Target, a transketolase-like pyrimidine-binding domain protein from a marine metagenome: MGICEQSIISVASGMALEGLKPWIYTITPFLIERPFEQIKLDIDQQNVNVNLVGFADYPTLGPTHTEINAKKMMKLFNNIESFFPSDGDETEKMILQAYEREGPSFISLKSDPTLTRSITGTK

Starting minibinder, 92 residues: QDESDDEVSQFLALIALFFDLKEKDPERAKKLERTVFIAIPDGDDGDAEFDVEKYPLSDRLSPKEREEAERLFEEAKENPDRRFATFNVHSQ

Backbone model:
């Protein structure tokens, strides 16, 4: 028996209300499409400090198409701040910006086979 | 590129970023005690081994932290559906 994304969103919202800073990581379409109502009600409207991290690289659509759809969907939220870094340096900066926020964030991650930089920010 | 290995790599890189923050700015890192990572891997990762040369940030994890991160991801793979897994990066 598995755990659905709707349940994970609700648990994370409860963790945030208790003062934790949860970071939820999965494939972007499963993260924002399946539990969309829970994200709207439990995270966005409550303005809780839950950080959504979507992995945009998956084999069906590719990261560019996945990110275009994510950008459209994330505009429907009022409090969630969305980040779409284009390289490792931006990824580090934007993850740290979301880390410092007290409100909800969404970060789109993807691999870039032309870049070898990690998200460590050692540069 | 092997998309299944990229999920593990991105998760470990995310964790390594926060441990790097802990070393560089201990005042900002106080929030790490309340930080919880929840990973839901999707894909058939099988028995693929983690390739640390591909993901150099993992070198910044302590042996215990690396073992915990890898265990969490392996537990997530064993669920017949999506796996709910947590990793807390607070001090060891």
């Amino acid at each position: 028996m598995g755990i659905c994304e709707q349940s994970i969103i609700s648990v994370a919202s409860g963790m945030a209300l208790e003062g934790l800073k949860p970071w939820i990581y999965t494939i972007t379409p499963f993260l924002i499409e399946r539990p969309f109502e829970q994200i709207k009600l439990d995270i966005d409207q409550q303005n809780v400090n839950v950080n959504l991290v979507g992995f945009a690289d998956y084999p069906t659509l590719g990261p560019t198409h996945t990110e275009i759809n994510a950008k459209k969907m994330m505009k429907l939220f009022n409090n969630i701040e969305s980040f779409f870094p284009s390289d490792g340096d931006e990824t580090e900066k934007m993850i740290l910006q979301a880390y410092e926020r007290e409100g909800p964030s969404f970060i789109s991650l993807k691999s870039d086979p032309t870049l070898t930089r990690s998200i460590t920010g050692t540069k | 590129q092997d998309e299944s290995d990229d999920e593990v790599s991105q998760f470990l890189a995310l964790i390594a970023l926060f441990f790097d923050l802990k070393e560089k700015d201990p005042e900002r890192a106080k929030k790490l005690e309340r930080t919880v990572f929840i990973a839901i891997p999707d894909g058939d990762d099988g028995d693929a081994e983690f390739d640390v040369e591909k993901y150099p940030l993992s070198d910044r994890l302590s042996p215990k932290e690396r073992e915990e991160a890898e265990r969490l991801f392996e537990e997530a793979k064993e669920n017949p559906d999506r796996r709910f897994a947590t990793f807390n990066v607070h001090s060891q």

The site on the target included a strand running from Lys21 to Ile27, neighboring strand residues Phe55 and Leu109, and a helix bearing Glu92, Ile95, Leu96 and Tyr99. All structures here were modelled, and each effect came from comparing predicted interfaces, with nothing measured. The starting design, which served as the first running best, had no reliable docked position.

The first mutant combined Gln10 to Asn and Phe18 to Tyr in the binder's first helix, Ile38 to Trp in its first strand and Phe84 to Tyr in a loop. Predicted affinity went down. Neither version docked convincingly, so no contacts could explain the drop.

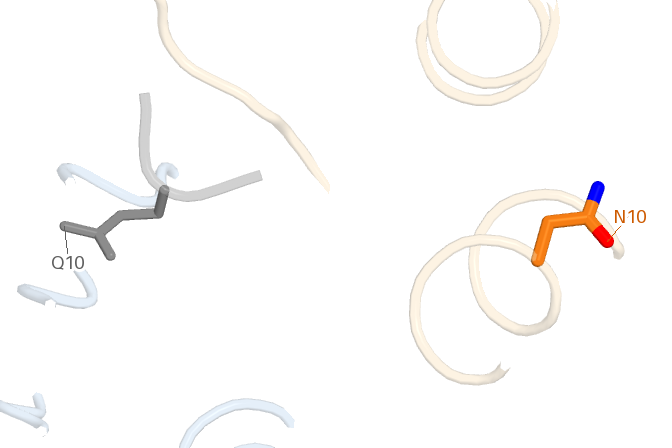
Gln10 to Asn, with the old binder overlaid on the new pose and no target residue near enough to draw; close-ups show old side chains in gray, new ones in orange and target residues in blue. Here and below, any dashes link polar atoms that lie close in one sampled model; the text counts only contacts that most of the models share.

The binder bearing Phe37 to Trp in the first strand and Leu57 to Tyr in the third helix was predicted to engage the target less tightly than the running best. Both side chains grew, but the placement remained too uncertain to blame their size.

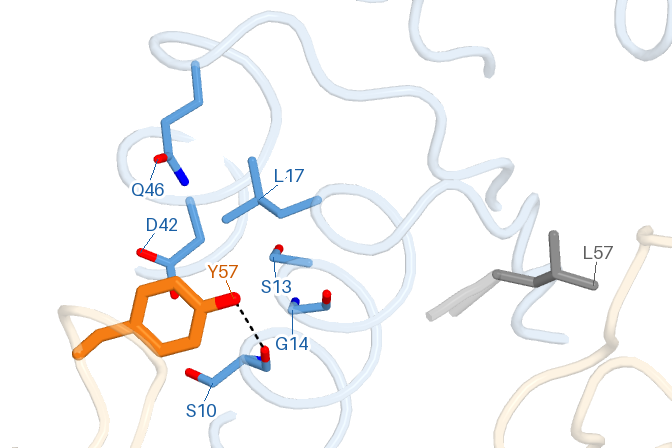
Leu57 to Tyr, old binder overlaid on the new pose, with target residues including Leu17, Asp42 and Gln46.

So here was the deal with Leu57 to His plus Arg82 to Gln, in a loop: modelled binding was worse. This mutant gave up a hydrophobic side chain and a positive charge, again with no trustworthy interface to interpret.

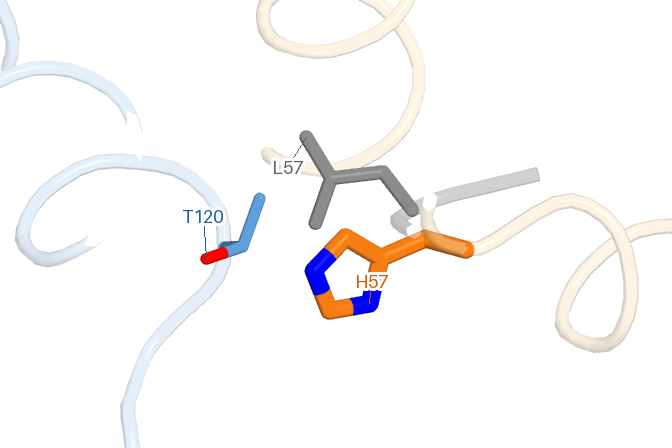
Leu57 to His, old binder overlaid on the new pose, with target Thr120.

In the predictions, Asp42 to Pro appeared to be neutral. Proline can stiffen a loop like this one, but alone it did not settle the binder onto the target, and the replacement was set aside.

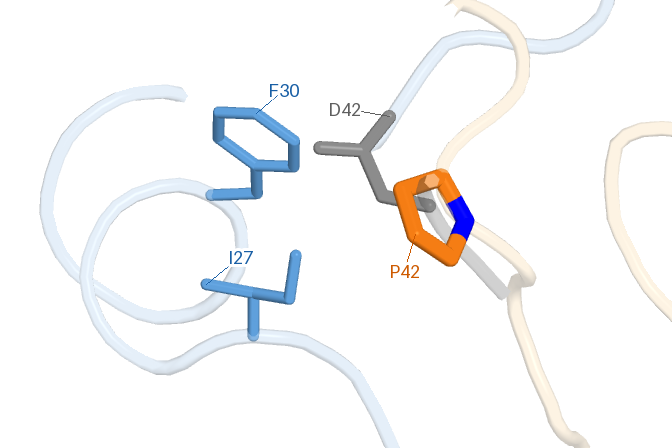
Asp42 to Pro, with target Ile27 and Phe30.

With Leu32 to Tyr in the second helix and Ala39 to Leu in the first strand, expected affinity fell. The docking was still unresolved, and the starting design remained the running best.

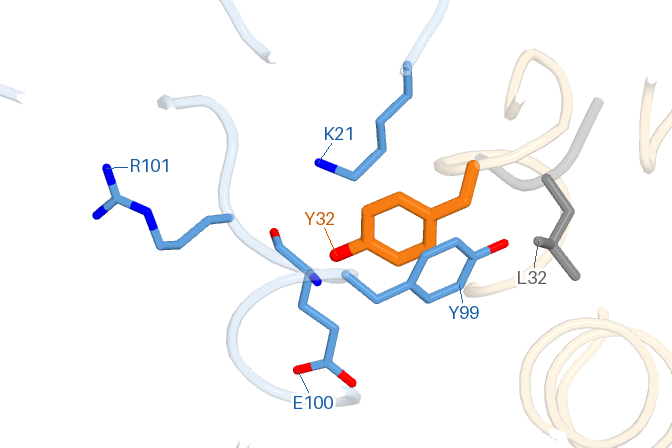
Leu32 to Tyr, old binder overlaid on the new pose, with target Lys21, Tyr99, Glu100 and Arg101.

The next mutant joined Glu7 to Leu, Ala13 to Arg and Leu14 to Ile, all in the first helix, with Asp42 to Pro. Predicted affinity went up, and a credible pose emerged. Binder Leu7 lay against target Tyr25 and Phe55 and made a backbone hydrogen bond to Tyr25. Arg13 rested on target Leu115 and Ile14 on Ile95 and Leu109, while Pro42 only grazed Ile27 and Phe30.

Trading a carboxylate for a hydrocarbon beside aromatic rings plausibly helped, though no single replacement could be credited. All four were carried forward.

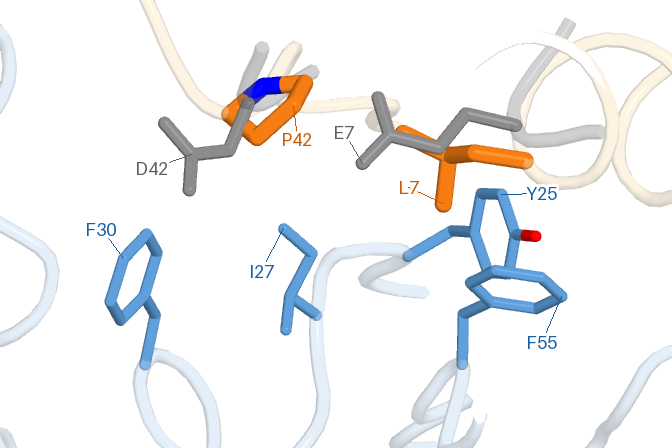
Glu7 to Leu and Asp42 to Pro, with target Tyr25, Ile27, Phe30 and Phe55.

A binder carrying Gln10 to Tyr and Leu21 to Ile, both in the first helix, was predicted to hold the target less tightly than the running best. Gln10 had leaned on target Phe55, and tyrosine also reached Thr91, Leu109 and Lys110, hydrogen bonding to the Lys110 backbone. Ile21 touched target Leu96 as well as Tyr99.

However, binder Ile14 left Leu109, and Ala29 and Lys31 lost their backbone hydrogen bonds to Tyr99. The local gains may have cost the fit elsewhere, and the pair was dropped.

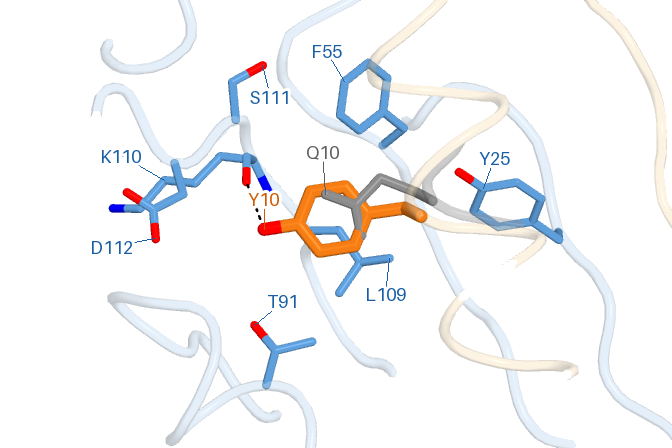
Gln10 to Tyr, with target residues including Phe55, Thr91, Leu109 and Lys110.

As for Leu17 to Ile, in the same helix, modelled binding was better, and the replacement was kept. Both isomers sat against target Glu92, Ile95 and Leu96, but the pose shifted and binder Arg13 gained a salt bridge to target Asp112. Isoleucine branches closer to the backbone, which perhaps let the two helices seat differently.

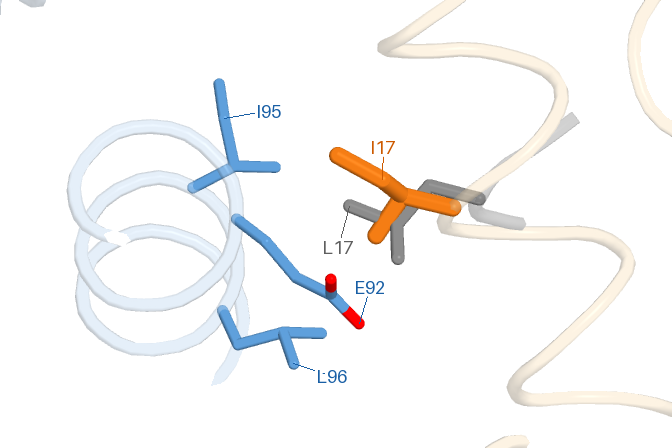
Leu17 to Ile, with target Glu92, Ile95 and Leu96.

Together, Glu3 to Lys near the N-terminus, Arg13 to Pro, Ala29 to Arg in the second helix and Phe84 to Asn appeared to compromise predicted binding severely. Pro13 lost arginine's packing on target Thr91 and its salt bridge to Asp112. Asn84 lost phenylalanine's contacts with target Ile3 and Ile8, Arg29 only brushed Tyr99 where alanine's backbone had hydrogen bonded, and Lys3 found no lasting partner.

The pose moved, and binder Asp6, Ile14 and Lys31 also lost contacts. Proline within a helix was an obvious suspect, since it breaks backbone hydrogen bonding, but its share could not be separated out.

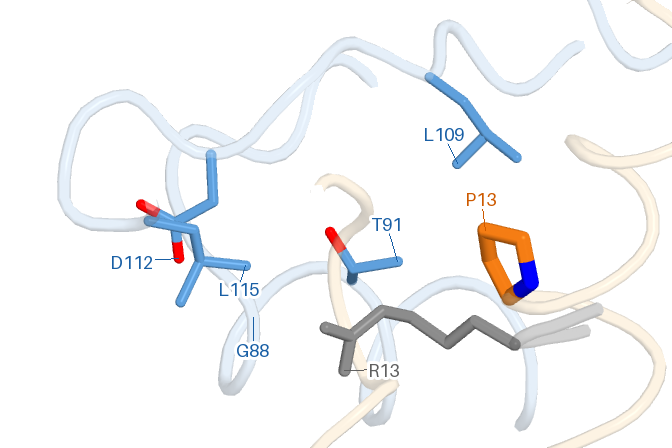
Arg13 to Pro, with target Gly88, Thr91, Leu109, Asp112 and Leu115.

When the binder carried Ile17 to Val and Asp59 to Ser, in the third helix, its expected affinity rose. Valine kept the same target neighbors, and neither residue at 59 had a lasting contact. Binder Arg13 now packed against target Gly88 and Glu92 and formed a salt bridge with Glu92. Binder Asp20 no longer sat near that like-charged glutamate, although Ile14 lost touch with Leu109.

A smaller branched side chain may have allowed better charge pairing, but removing the charge at 59 could also have contributed. Both replacements entered the running best.

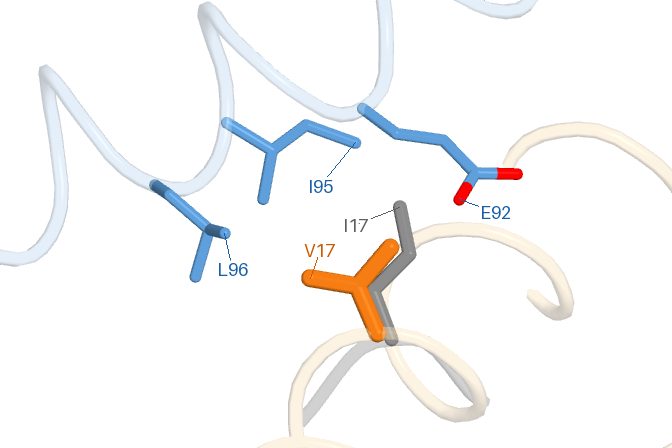
Ile17 to Val, with target Glu92, Ile95 and Leu96.

For Ile14 to Leu, a return to the starting residue, predicted affinity went down. Isoleucine had rested on target Ile95, and leucine additionally reached Trp23 and Val53. Meanwhile binder Asp6, Ser9 and Arg13 lost packing on Ser111, Leu115 and Gly88, respectively. Leucine's shape probably nudged the helix out of its seat, so Ile14 stayed.

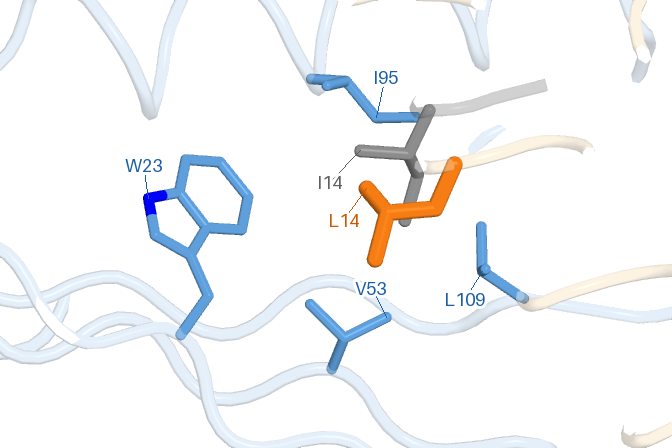
Ile14 to Leu, with target Trp23, Val53, Ile95 and Leu109.

The mutant bearing Leu7 to Asn and Phe84 to Ile was predicted to engage the target far less tightly than the running best. Asn7 kept leucine's contacts and added a hydrogen bond to target Tyr25. Ile84 skimmed target Ile8, where Phe84 had by then had no stable contact. Elsewhere, binder Ser9 lost its packing on Leu115, and Arg13 its packing on Gly88 and Glu92.

Burying a polar amide against aromatic rings may have cost more than the hydrogen bond repaid, though the replacement at 84 could have mattered too.

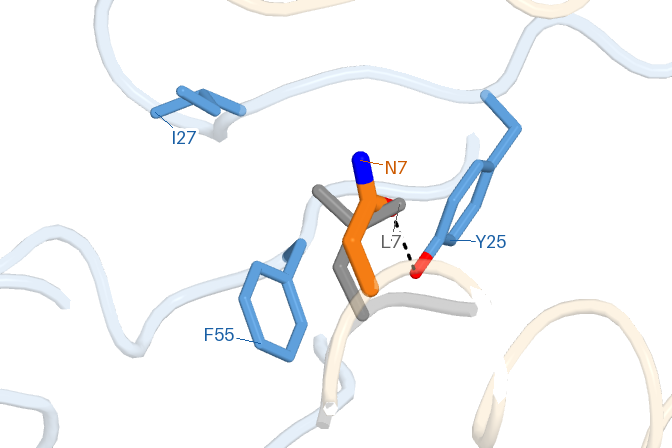
Leu7 to Asn, with target Tyr25, Ile27 and Phe55.

With Glu74 to Lys, in the fourth helix, modelled binding was about the same. Neither side chain made sustained contact with the target, which probably explained why a charge reversal mattered so little. Binder Phe18 lost its packing on target Ile95, and the replacement was not kept.

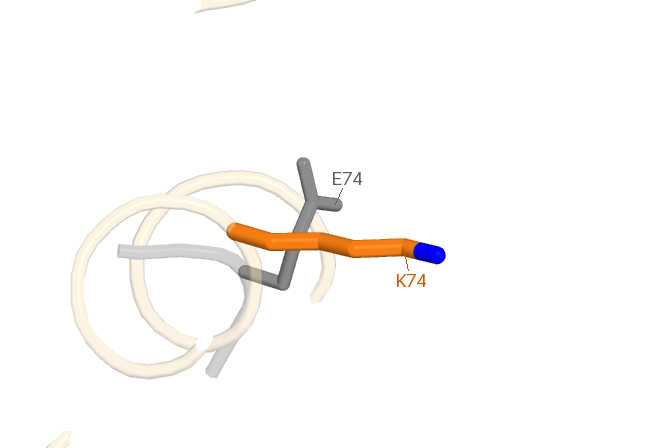
Glu74 to Lys, with no target residue near enough to draw.

In the model, Ile38 to Lys appeared to damage binding badly. Ile38 had nestled against target Met15 and Ile24 while its backbone hydrogen bonded to those of Trp23 and Tyr25, pairing the binder's strand with the target's. With lysine, no reliable pose remained. A charge in that hydrophobic spot likely disrupted the pairing.

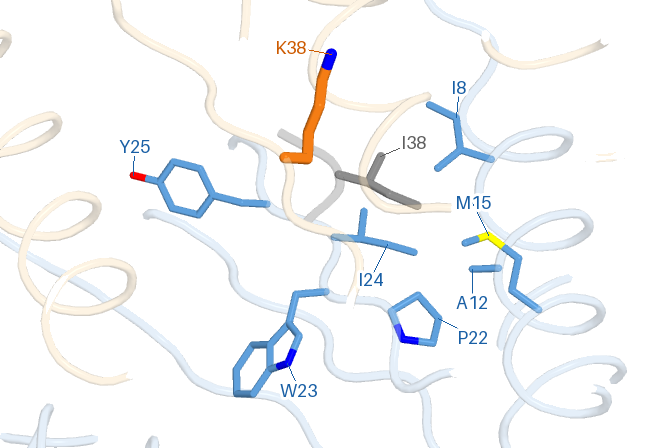
Ile38 to Lys, with target residues including Met15, Trp23, Ile24 and Tyr25.

Given Leu7 to Tyr and Phe11 to Asp, one helical turn apart, expected affinity fell sharply. Tyr7 extended its packing to target Thr26 and Ile27, while Asp11 put a carboxylate against Tyr25 where a phenyl ring had been. The pose shifted, and despite new packing by binder Ile14 and Phe37, Arg13 lost its salt bridge to Glu92. Either the charge or tyrosine's bulk could have been responsible.

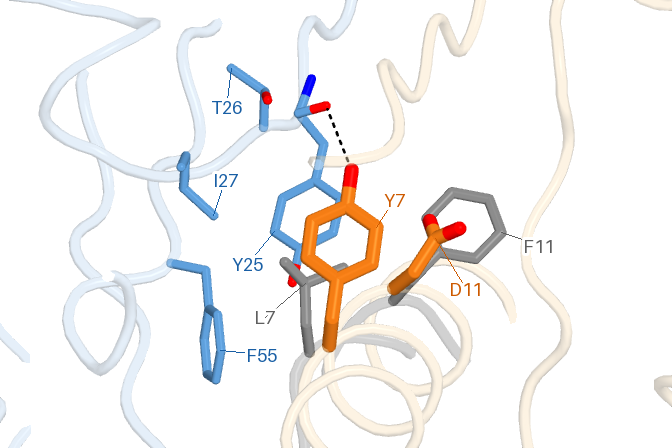
Leu7 to Tyr and Phe11 to Asp, with target Tyr25, Thr26, Ile27 and Phe55.

For Glu3 to Phe with Leu7 to Met, predicted affinity went up, and both were kept. Phe3 gave up glutamate's contact with target Tyr58 and found no steady alternative. Met7 retained the contacts with Tyr25 and Phe55 and added Thr26 and Ile27, while binder Pro80 came to rest on target Ile8. Methionine's flexible, nonpolar chain seemed the likelier contributor, although it was never tested alone.

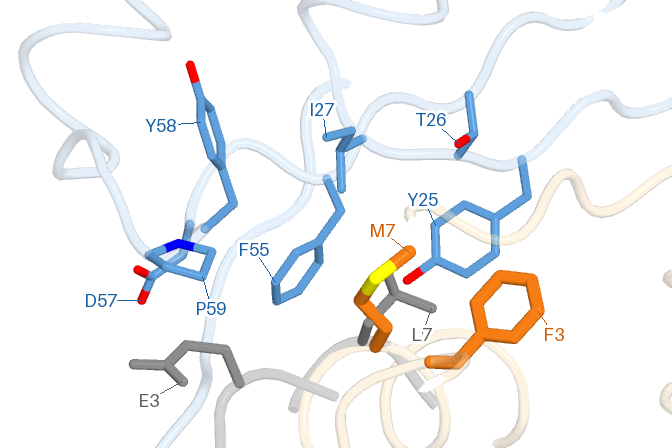
Leu7 to Met and Glu3 to Phe, with target residues including Tyr25, Thr26, Ile27, Phe55 and Tyr58.

That mutant was the overall best, with a confidently modelled interface and far better predicted binding than the start. It carried Phe3, Met7, Arg13, Ile14, Val17, Pro42 and Ser59.

Final sequence: QDFSDDMVSQFLRIIAVFFDLKEKDPERAKKLERTVFIAIPPGDDGDAEFDVEKYPLSSRLSPKEREEAERLFEEAKENPDRRFATFNVHSQ

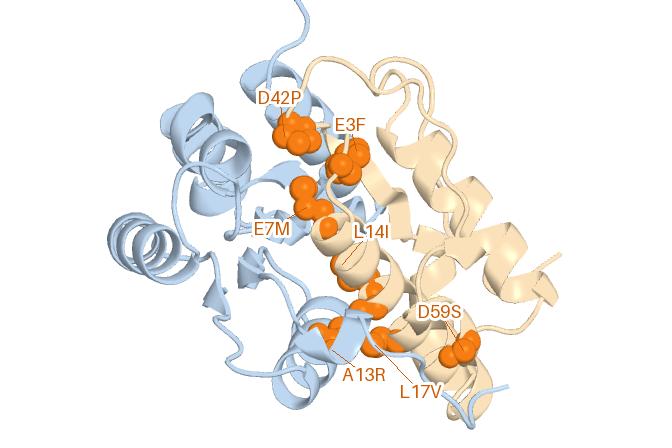
The final complex, with the target in pale blue, the binder in pale orange and side chains that differ from the start as orange spheres.

Overall, the predictions favored a binder that paired a strand with the target's and laid a helix alongside. Binder Val36, Ile38 and Ile40 supplied backbone hydrogen bonds to target Lys21, Trp23 and Tyr25, with a hydrophobic side chain preferred at 38. On the helix, the best designs had flexible, nonpolar Met7 and aromatic Phe11 against Tyr25, beta-branched Ile14 and Val17 against Ile95, and Arg13 reaching Glu92 and Asp112. Binder Phe18, Leu21 and the second helix gathered around target Tyr99.

The predictions disfavored lysine at 38 and leucine at 14 or 17. Less certainly, since they came with other replacements, they argued against Asn7, Tyr7, Tyr10, Asp11 and Pro13. Extra contacts at one position often failed to pay off when the rest of the helix lost its fit.